# Nanobody variants against a Noctuidae salivary secreted peptide

Target, salivary secreted peptide from Noctuidae: MRTSSIAILLCLIGAACSQSHDLVIGQAQYGDVIVYKADEVRYGFPFIVRQSILEYPEQGQKNYAYIKAIYIKDNDRDGTGGYPSISAGGVGQRFVKIKLKSQRGSGLNFTVTIYGRYV

Starting nanobody, numbered sequentially along the chain: QVQLQESGGGLVQAGDSLRLSCAASGRNIRIYMGGWFRQAPGKEREFVAASDDETYYADSVKGRFTISRNNAKNTVYLQMNSLKPEDTAVYYCVALVVPRGWKPGDKPPSLYWGQGTQVTVSS

All structures and binding changes here came from computation, with none measured in an experiment.

## 1. G35M

The sequence containing G35M was predicted to bind far more loosely than the parent sequence. Gly35, in the binder's CDR1, had grazed target Phe45, and the variant could not be placed reliably on the target. There was probably no room for methionine beside that ring.

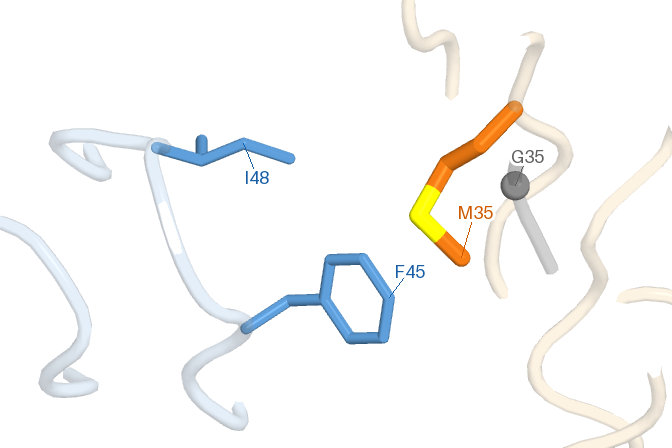
G35M near target Phe45 and Ile48, with the old side chain gray, the new one orange and target residues blue. In every panel, a dashed line is a polar contact in that particular model; the description keeps to bonds found in a majority of the models.

## 2. Y56W/V94W/P104W/P108I

Predicted binding with Y56W/V94W/P104W/P108I worsened sharply, leaving no dependable complex. In the parent sequence, CDR2 Tyr56 had rested on target Ile48, while in CDR3 Val94 had met target Phe45 and both prolines had brushed target Tyr43. Three new tryptophans may have overcrowded the interface.

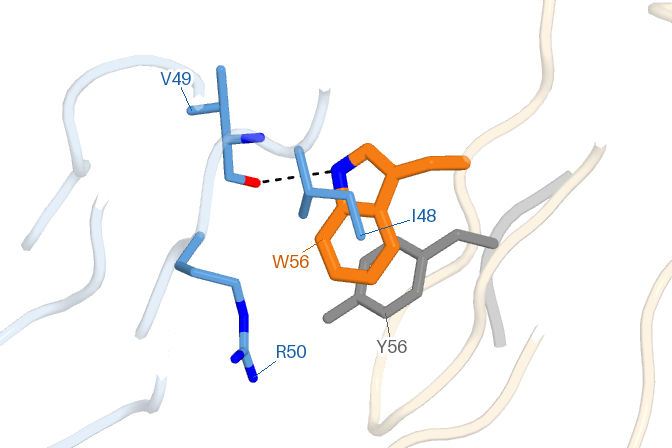
Y56W beside target Ile48, Val49 and Arg50.

## 3. L96P

Relative to the parent sequence, L96P greatly weakened the modelled association. CDR3 Leu96 had lain against target Phe45, and no convincing binding mode remained. Proline probably both removed a hydrophobic contact and distorted the loop's base.

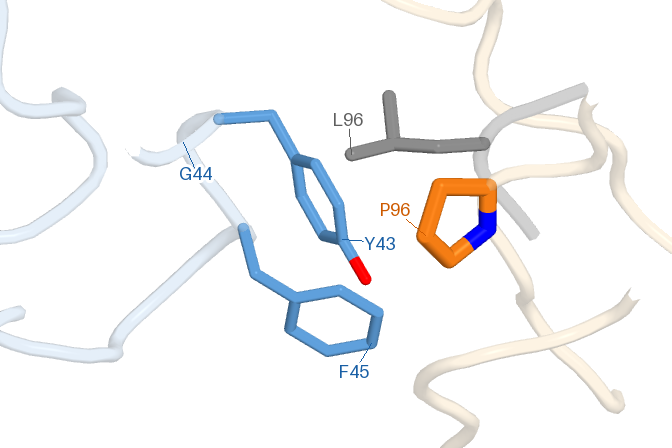
L96P beside target Tyr43, Gly44 and Phe45.

## 4. Y32N/A95S

The sequence containing Y32N/A95S was predicted to bind about as tightly as before and was not kept. In CDR1, Asn32 lost the tyrosine's packing against target Tyr43, while CDR3 position 95 still skimmed target Phe45. That tyrosine contact appeared dispensable at this stage.

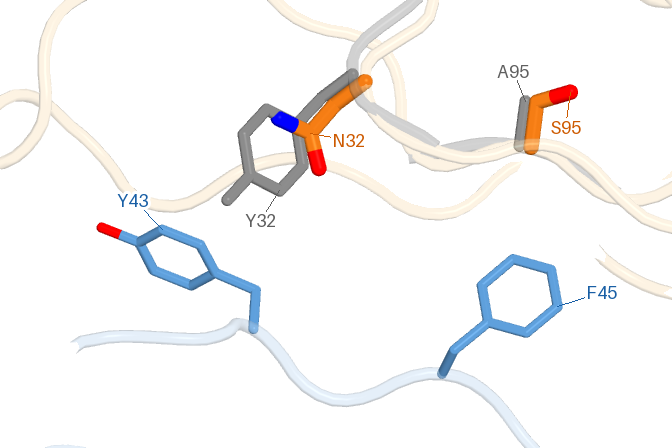
Y32N/A95S with target Tyr43 and Phe45.

## 5. A58G

Computed binding with A58G held steady, and the parent sequence stayed. Neither residue at this CDR2 position made lasting contact with the target. Binder Pro108 settled against target Tyr43, with no evident benefit.

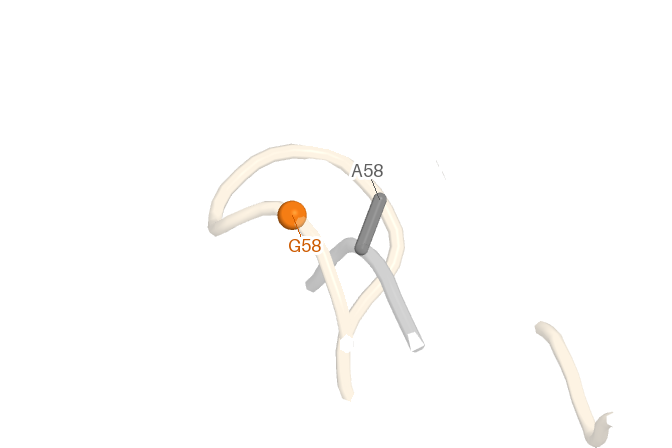
A58G, with no target residue close enough to draw.

## 6. Y56F/P104L

Relative to the parent sequence, Y56F/P104L strengthened the predicted association and was carried forward. Phe56 kept the contact with target Ile48, which needs no hydroxyl. Where Pro104 had only brushed target Tyr43, leucine packed against both Tyr43 and Val41, although binder Met33 lost contact with target Arg50. Broader hydrophobic coverage was a plausible explanation, but neither mutation was tested alone.

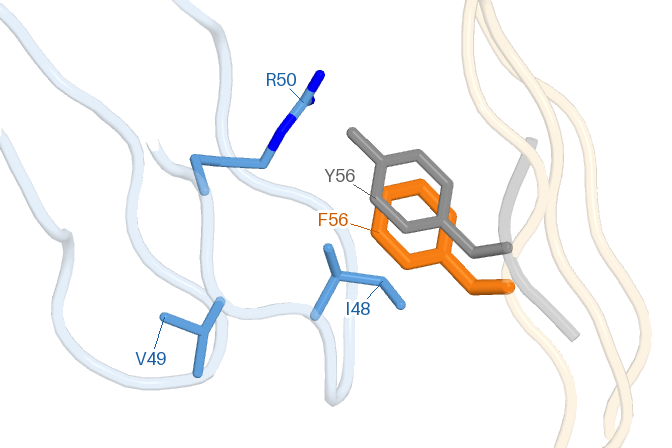
Y56F beside target Ile48, Val49 and Arg50.

## 7. D53L/F56A

The sequence containing D53L/F56A was predicted to bind more loosely. CDR2 Asp53 had formed a salt bridge with target Arg42, which uncharged leucine merely grazed. Ala56 hardly reached target Ile48. Either loss could have accounted for the decline.

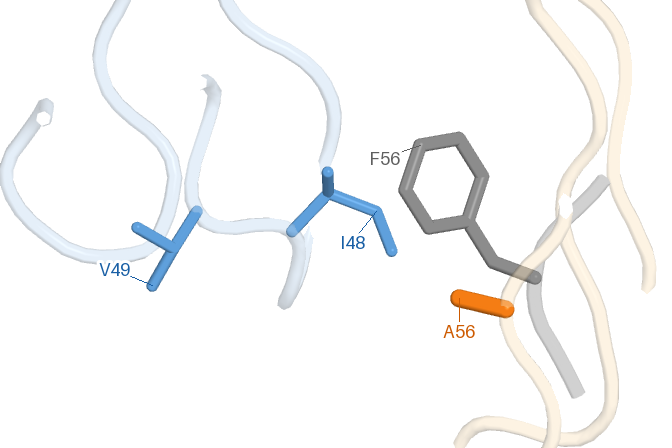
F56A beside target Ile48 and Val49.

## 8. K107M

Modelled binding with K107M was essentially unchanged, and the mutation was not adopted. Neither lysine nor methionine at this CDR3 position engaged the target consistently, so the charge seemed to matter little.

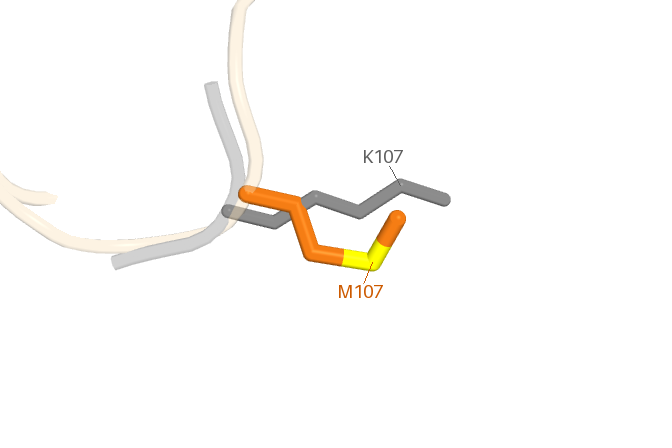
K107M, with no target residue within drawing range.

## 9. Y32R/D52W/E54F/F56Y

Relative to the parent sequence, Y32R/D52W/E54F/F56Y severely weakened the predicted association, and no trustworthy structure emerged. Binder Tyr32 and Phe56 had packed against target Tyr43 and Ile48. In CDR2, Asp52 had paired with target Arg50, and Glu54 had lain at the edge of target Arg42. Replacing two acids with aromatics while adding an arginine probably suited this positive patch poorly.

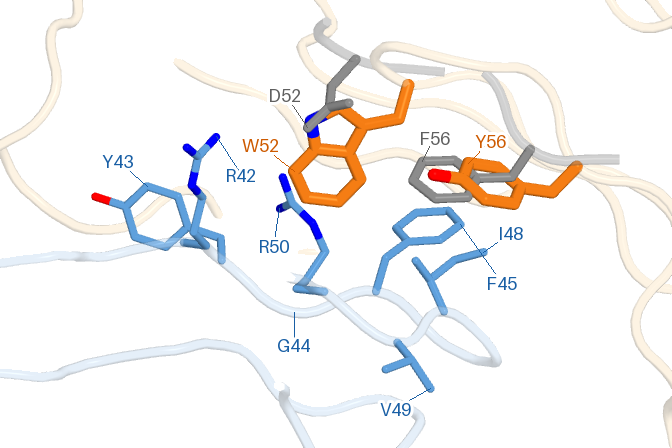
D52W/F56Y among target Arg42, Tyr43, Phe45, Ile48 and Arg50.

## 10. G34N/G35L/F56L/D106A

The sequence containing G34N/G35L/F56L/D106A was expected to bind far more loosely, and its position on the target was uncertain. Both CDR1 glycines had bordered target Phe45, Phe56 had covered target Ile48, and CDR3 Asp106 had grazed target Tyr43. The result echoed G35M and suggested crowding at position 35, though the other mutations may have contributed.

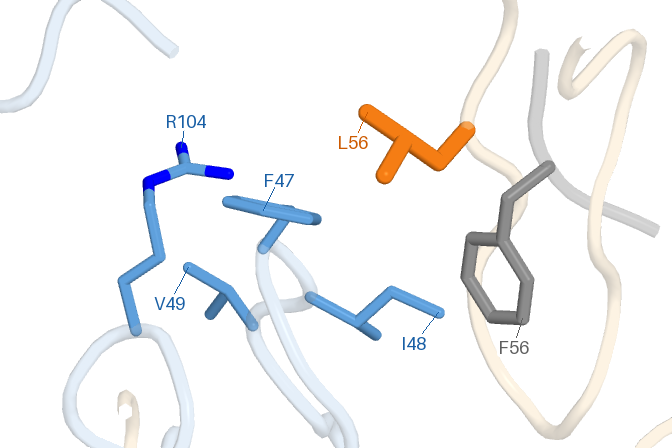
F56L with target Phe47, Ile48, Val49 and Arg104.

## 11. M33I/D52E/V94L/P108W

Predicted binding with M33I/D52E/V94L/P108W worsened. Binder Ile33 still met target Phe45, and Glu52 preserved the salt bridge to target Arg50. Leu94 reached target Pro46 as well as Phe45, and Trp108 pressed on target Tyr43 where proline had only grazed it. Binder Leu111 lost its contact with Pro46, but overall the contacts did not explain the decline.

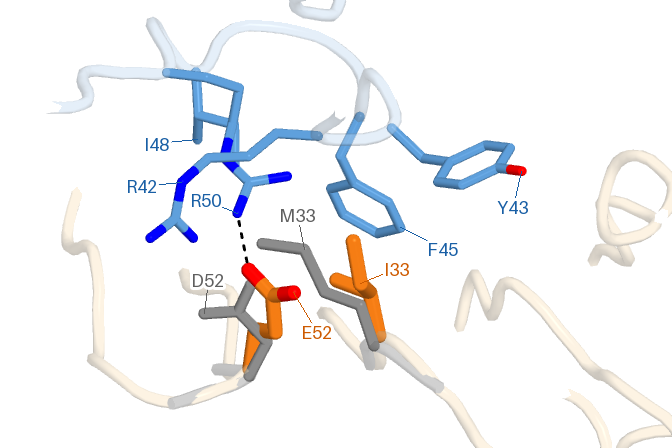
M33I/D52E among target Arg42, Tyr43, Phe45, Ile48 and Arg50.

## 12. I29F/R30I/D52G/K107M

Relative to the parent sequence, I29F/R30I/D52G/K107M strengthened the computed association, and all four mutations were carried forward. Positions 29 and 30 in CDR1 and 107 in CDR3 had no stable target contact before or after. Gly52 gave up the salt bridge to target Arg50, but binder Asp53 and Glu54 both took it over, while binder Leu111 left target Phe45. Glycine may have let CDR2 present its remaining acids better, and losing Arg30 and Lys107 may have eased charge repulsion. K107M alone had been neutral, and the other three were not separated.

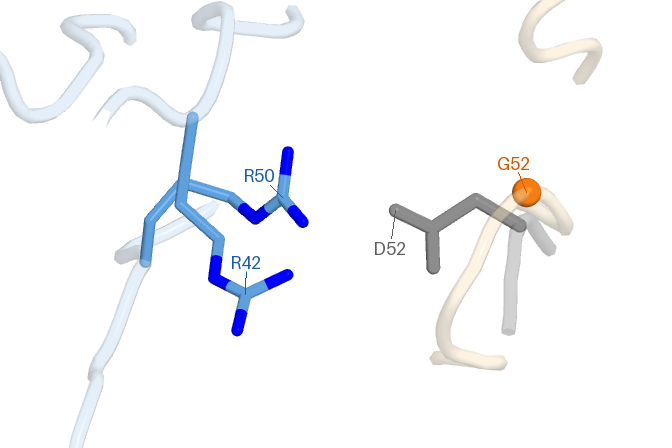
D52G near target Arg42 and Arg50.

## 13. G34R/G105W/D106N/P109T

The sequence containing G34R/G105W/D106N/P109T was predicted to bind more loosely. Position 34 still skimmed target Phe45. In CDR3, Trp105 touched target Tyr43 as lightly as glycine had and also grazed target Asn109. Asn106 lost its faint contact with Tyr43, while Thr109 kept the proline's packing there. Binder Leu96 joined that ring as binder Trp102 left it, suggesting an unhelpful loop rearrangement.

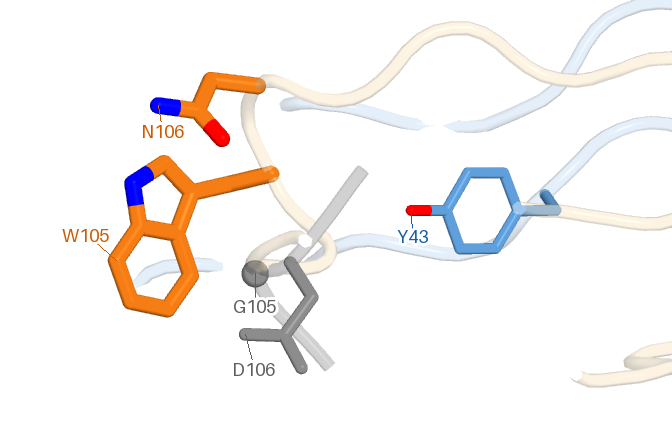
G105W/D106N beside target Tyr43.

## 14. D53R/E54Y/L96F/P109S

Modelled binding with D53R/E54Y/L96F/P109S deteriorated greatly, and no reliable complex was found. Binder Asp53 had paired with target Arg42 and Arg50, and Glu54 with Arg50. Removing both acids and placing an arginine there probably turned attraction into repulsion. The former contacts of Leu96 with target Phe45 and Pro109 with target Tyr43 may also have suffered.

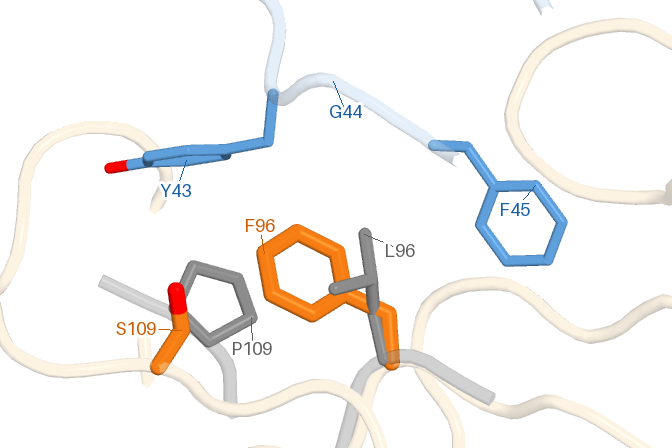
L96F/P109S, laid onto the parent sequence's pose, with target Tyr43, Gly44 and Phe45.

## 15. G34K/L111H

Relative to the parent sequence, G34K/L111H weakened the predicted association. Lys34 grazed target Phe45 as glycine had, and CDR3 His111 retained the leucine's contact with target Pro46. The backbone of binder Gly105 gained a hydrogen bond to target Tyr43, while binder Trp102 left that ring. Two more polar side chains may have been poorly accommodated beside this hydrophobic loop.

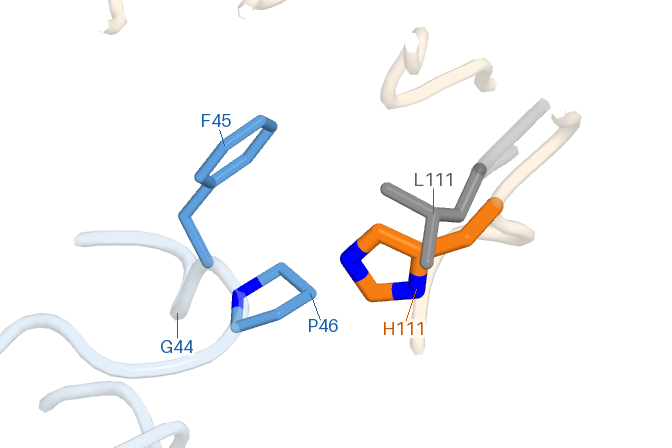
L111H beside target Gly44, Phe45 and Pro46.

## 16. F56Y/P109S

The sequence containing F56Y/P109S was expected to bind more loosely, although the two positions still packed against target Ile48 and Tyr43, respectively. Binder Met33 and Leu111 regained target Arg50 and Phe45, and the backbone of binder Met107 hydrogen-bonded to Tyr43. However, binder Glu54 lost its salt bridge to Arg50. That loss, or a more flexible CDR3 without Pro109, may have outweighed the gains.

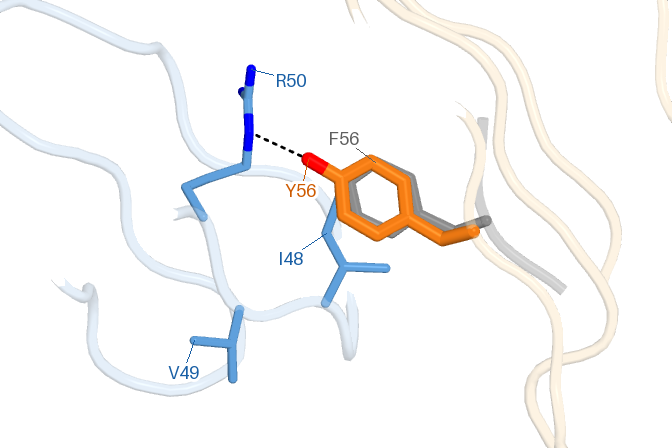
F56Y beside target Ile48, Val49 and Arg50.

## 17. W102D

Predicted binding with W102D improved, and the mutation was kept. CDR3 Trp102 had packed against target Tyr43, whereas aspartate made no lasting target contact. Binder Val98 now met that ring, binder Tyr32 hydrogen-bonded to the Tyr43 backbone, and binder Met33 reached target Ile48. Removing the bulky indole probably let neighboring residues fit better, and the negative charge may also have helped.

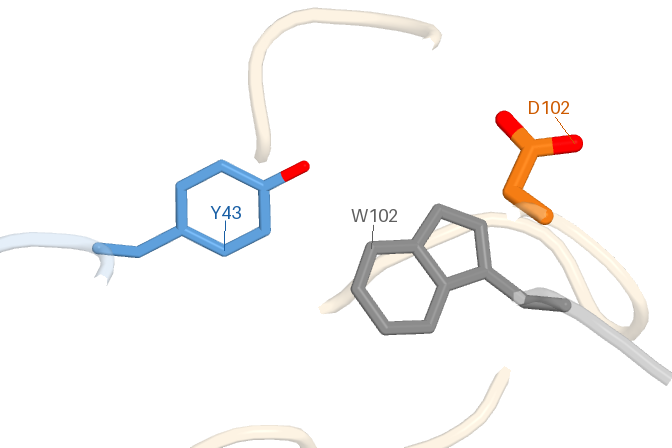
W102D near target Tyr43.

## What the predictions favor against this target

The best design carried I29F/R30I/D52G/Y56F/W102D/P104L/K107M and was predicted to bind far better than the starting nanobody, with a confidently modelled interface.

Final sequence: QVQLQESGGGLVQAGDSLRLSCAASGRNFIIYMGGWFRQAPGKEREFVAASGDETFYADSVKGRFTISRNNAKNTVYLQMNSLKPEDTAVYYCVALVVPRGDKLGDMPPSLYWGQGTQVTVSS

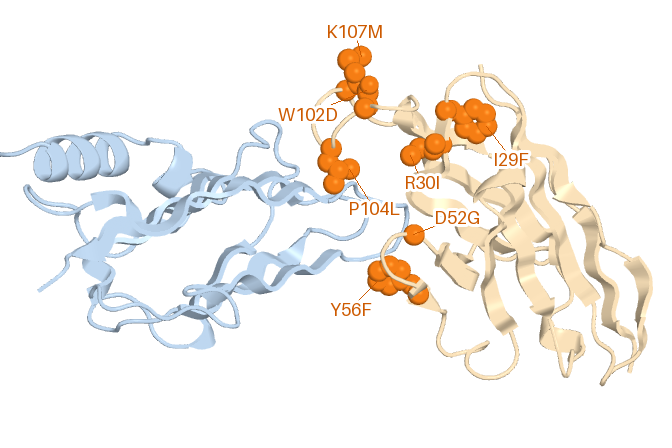
The whole final complex, with the target pale blue, the binder pale orange and side chains that differ from the start as orange spheres.

The predictions favor a hydrophobic cradle for the target's loop from Tyr43 to Ile48. Binder Met33, Ala50, Val94 and Leu96 surrounded target Phe45, while Leu111 and framework Phe37 covered target Pro46. The binder's Phe37 and Phe47 met the target's Phe47, and binder Met33, Phe47 and Phe56 enclosed target Ile48.

Around target Tyr43, they favor moderately sized nonpolar side chains: binder Val98, Pro109 and Leu104, the last also reaching target Val41. Binder Tyr32 added packing and a hydrogen bond, and the backbones of Gly105 and Met107 supplied further hydrogen bonds. Target Arg42 and Arg50 call for acids, with binder Asp53 and Glu54 each pairing with both in the final model, while the acid at position 52 was dispensable.

The clearest things to avoid are a large side chain at binder position 35 and proline at 96. Variants that removed the acids at 53 or 54, or replaced Gly34 or Pro109, also fared worse, though always with accompanying mutations. Extra bulk was no dependable route to tighter predicted binding, and at position 102 a small acid was favored over a tryptophan that contacted the target directly.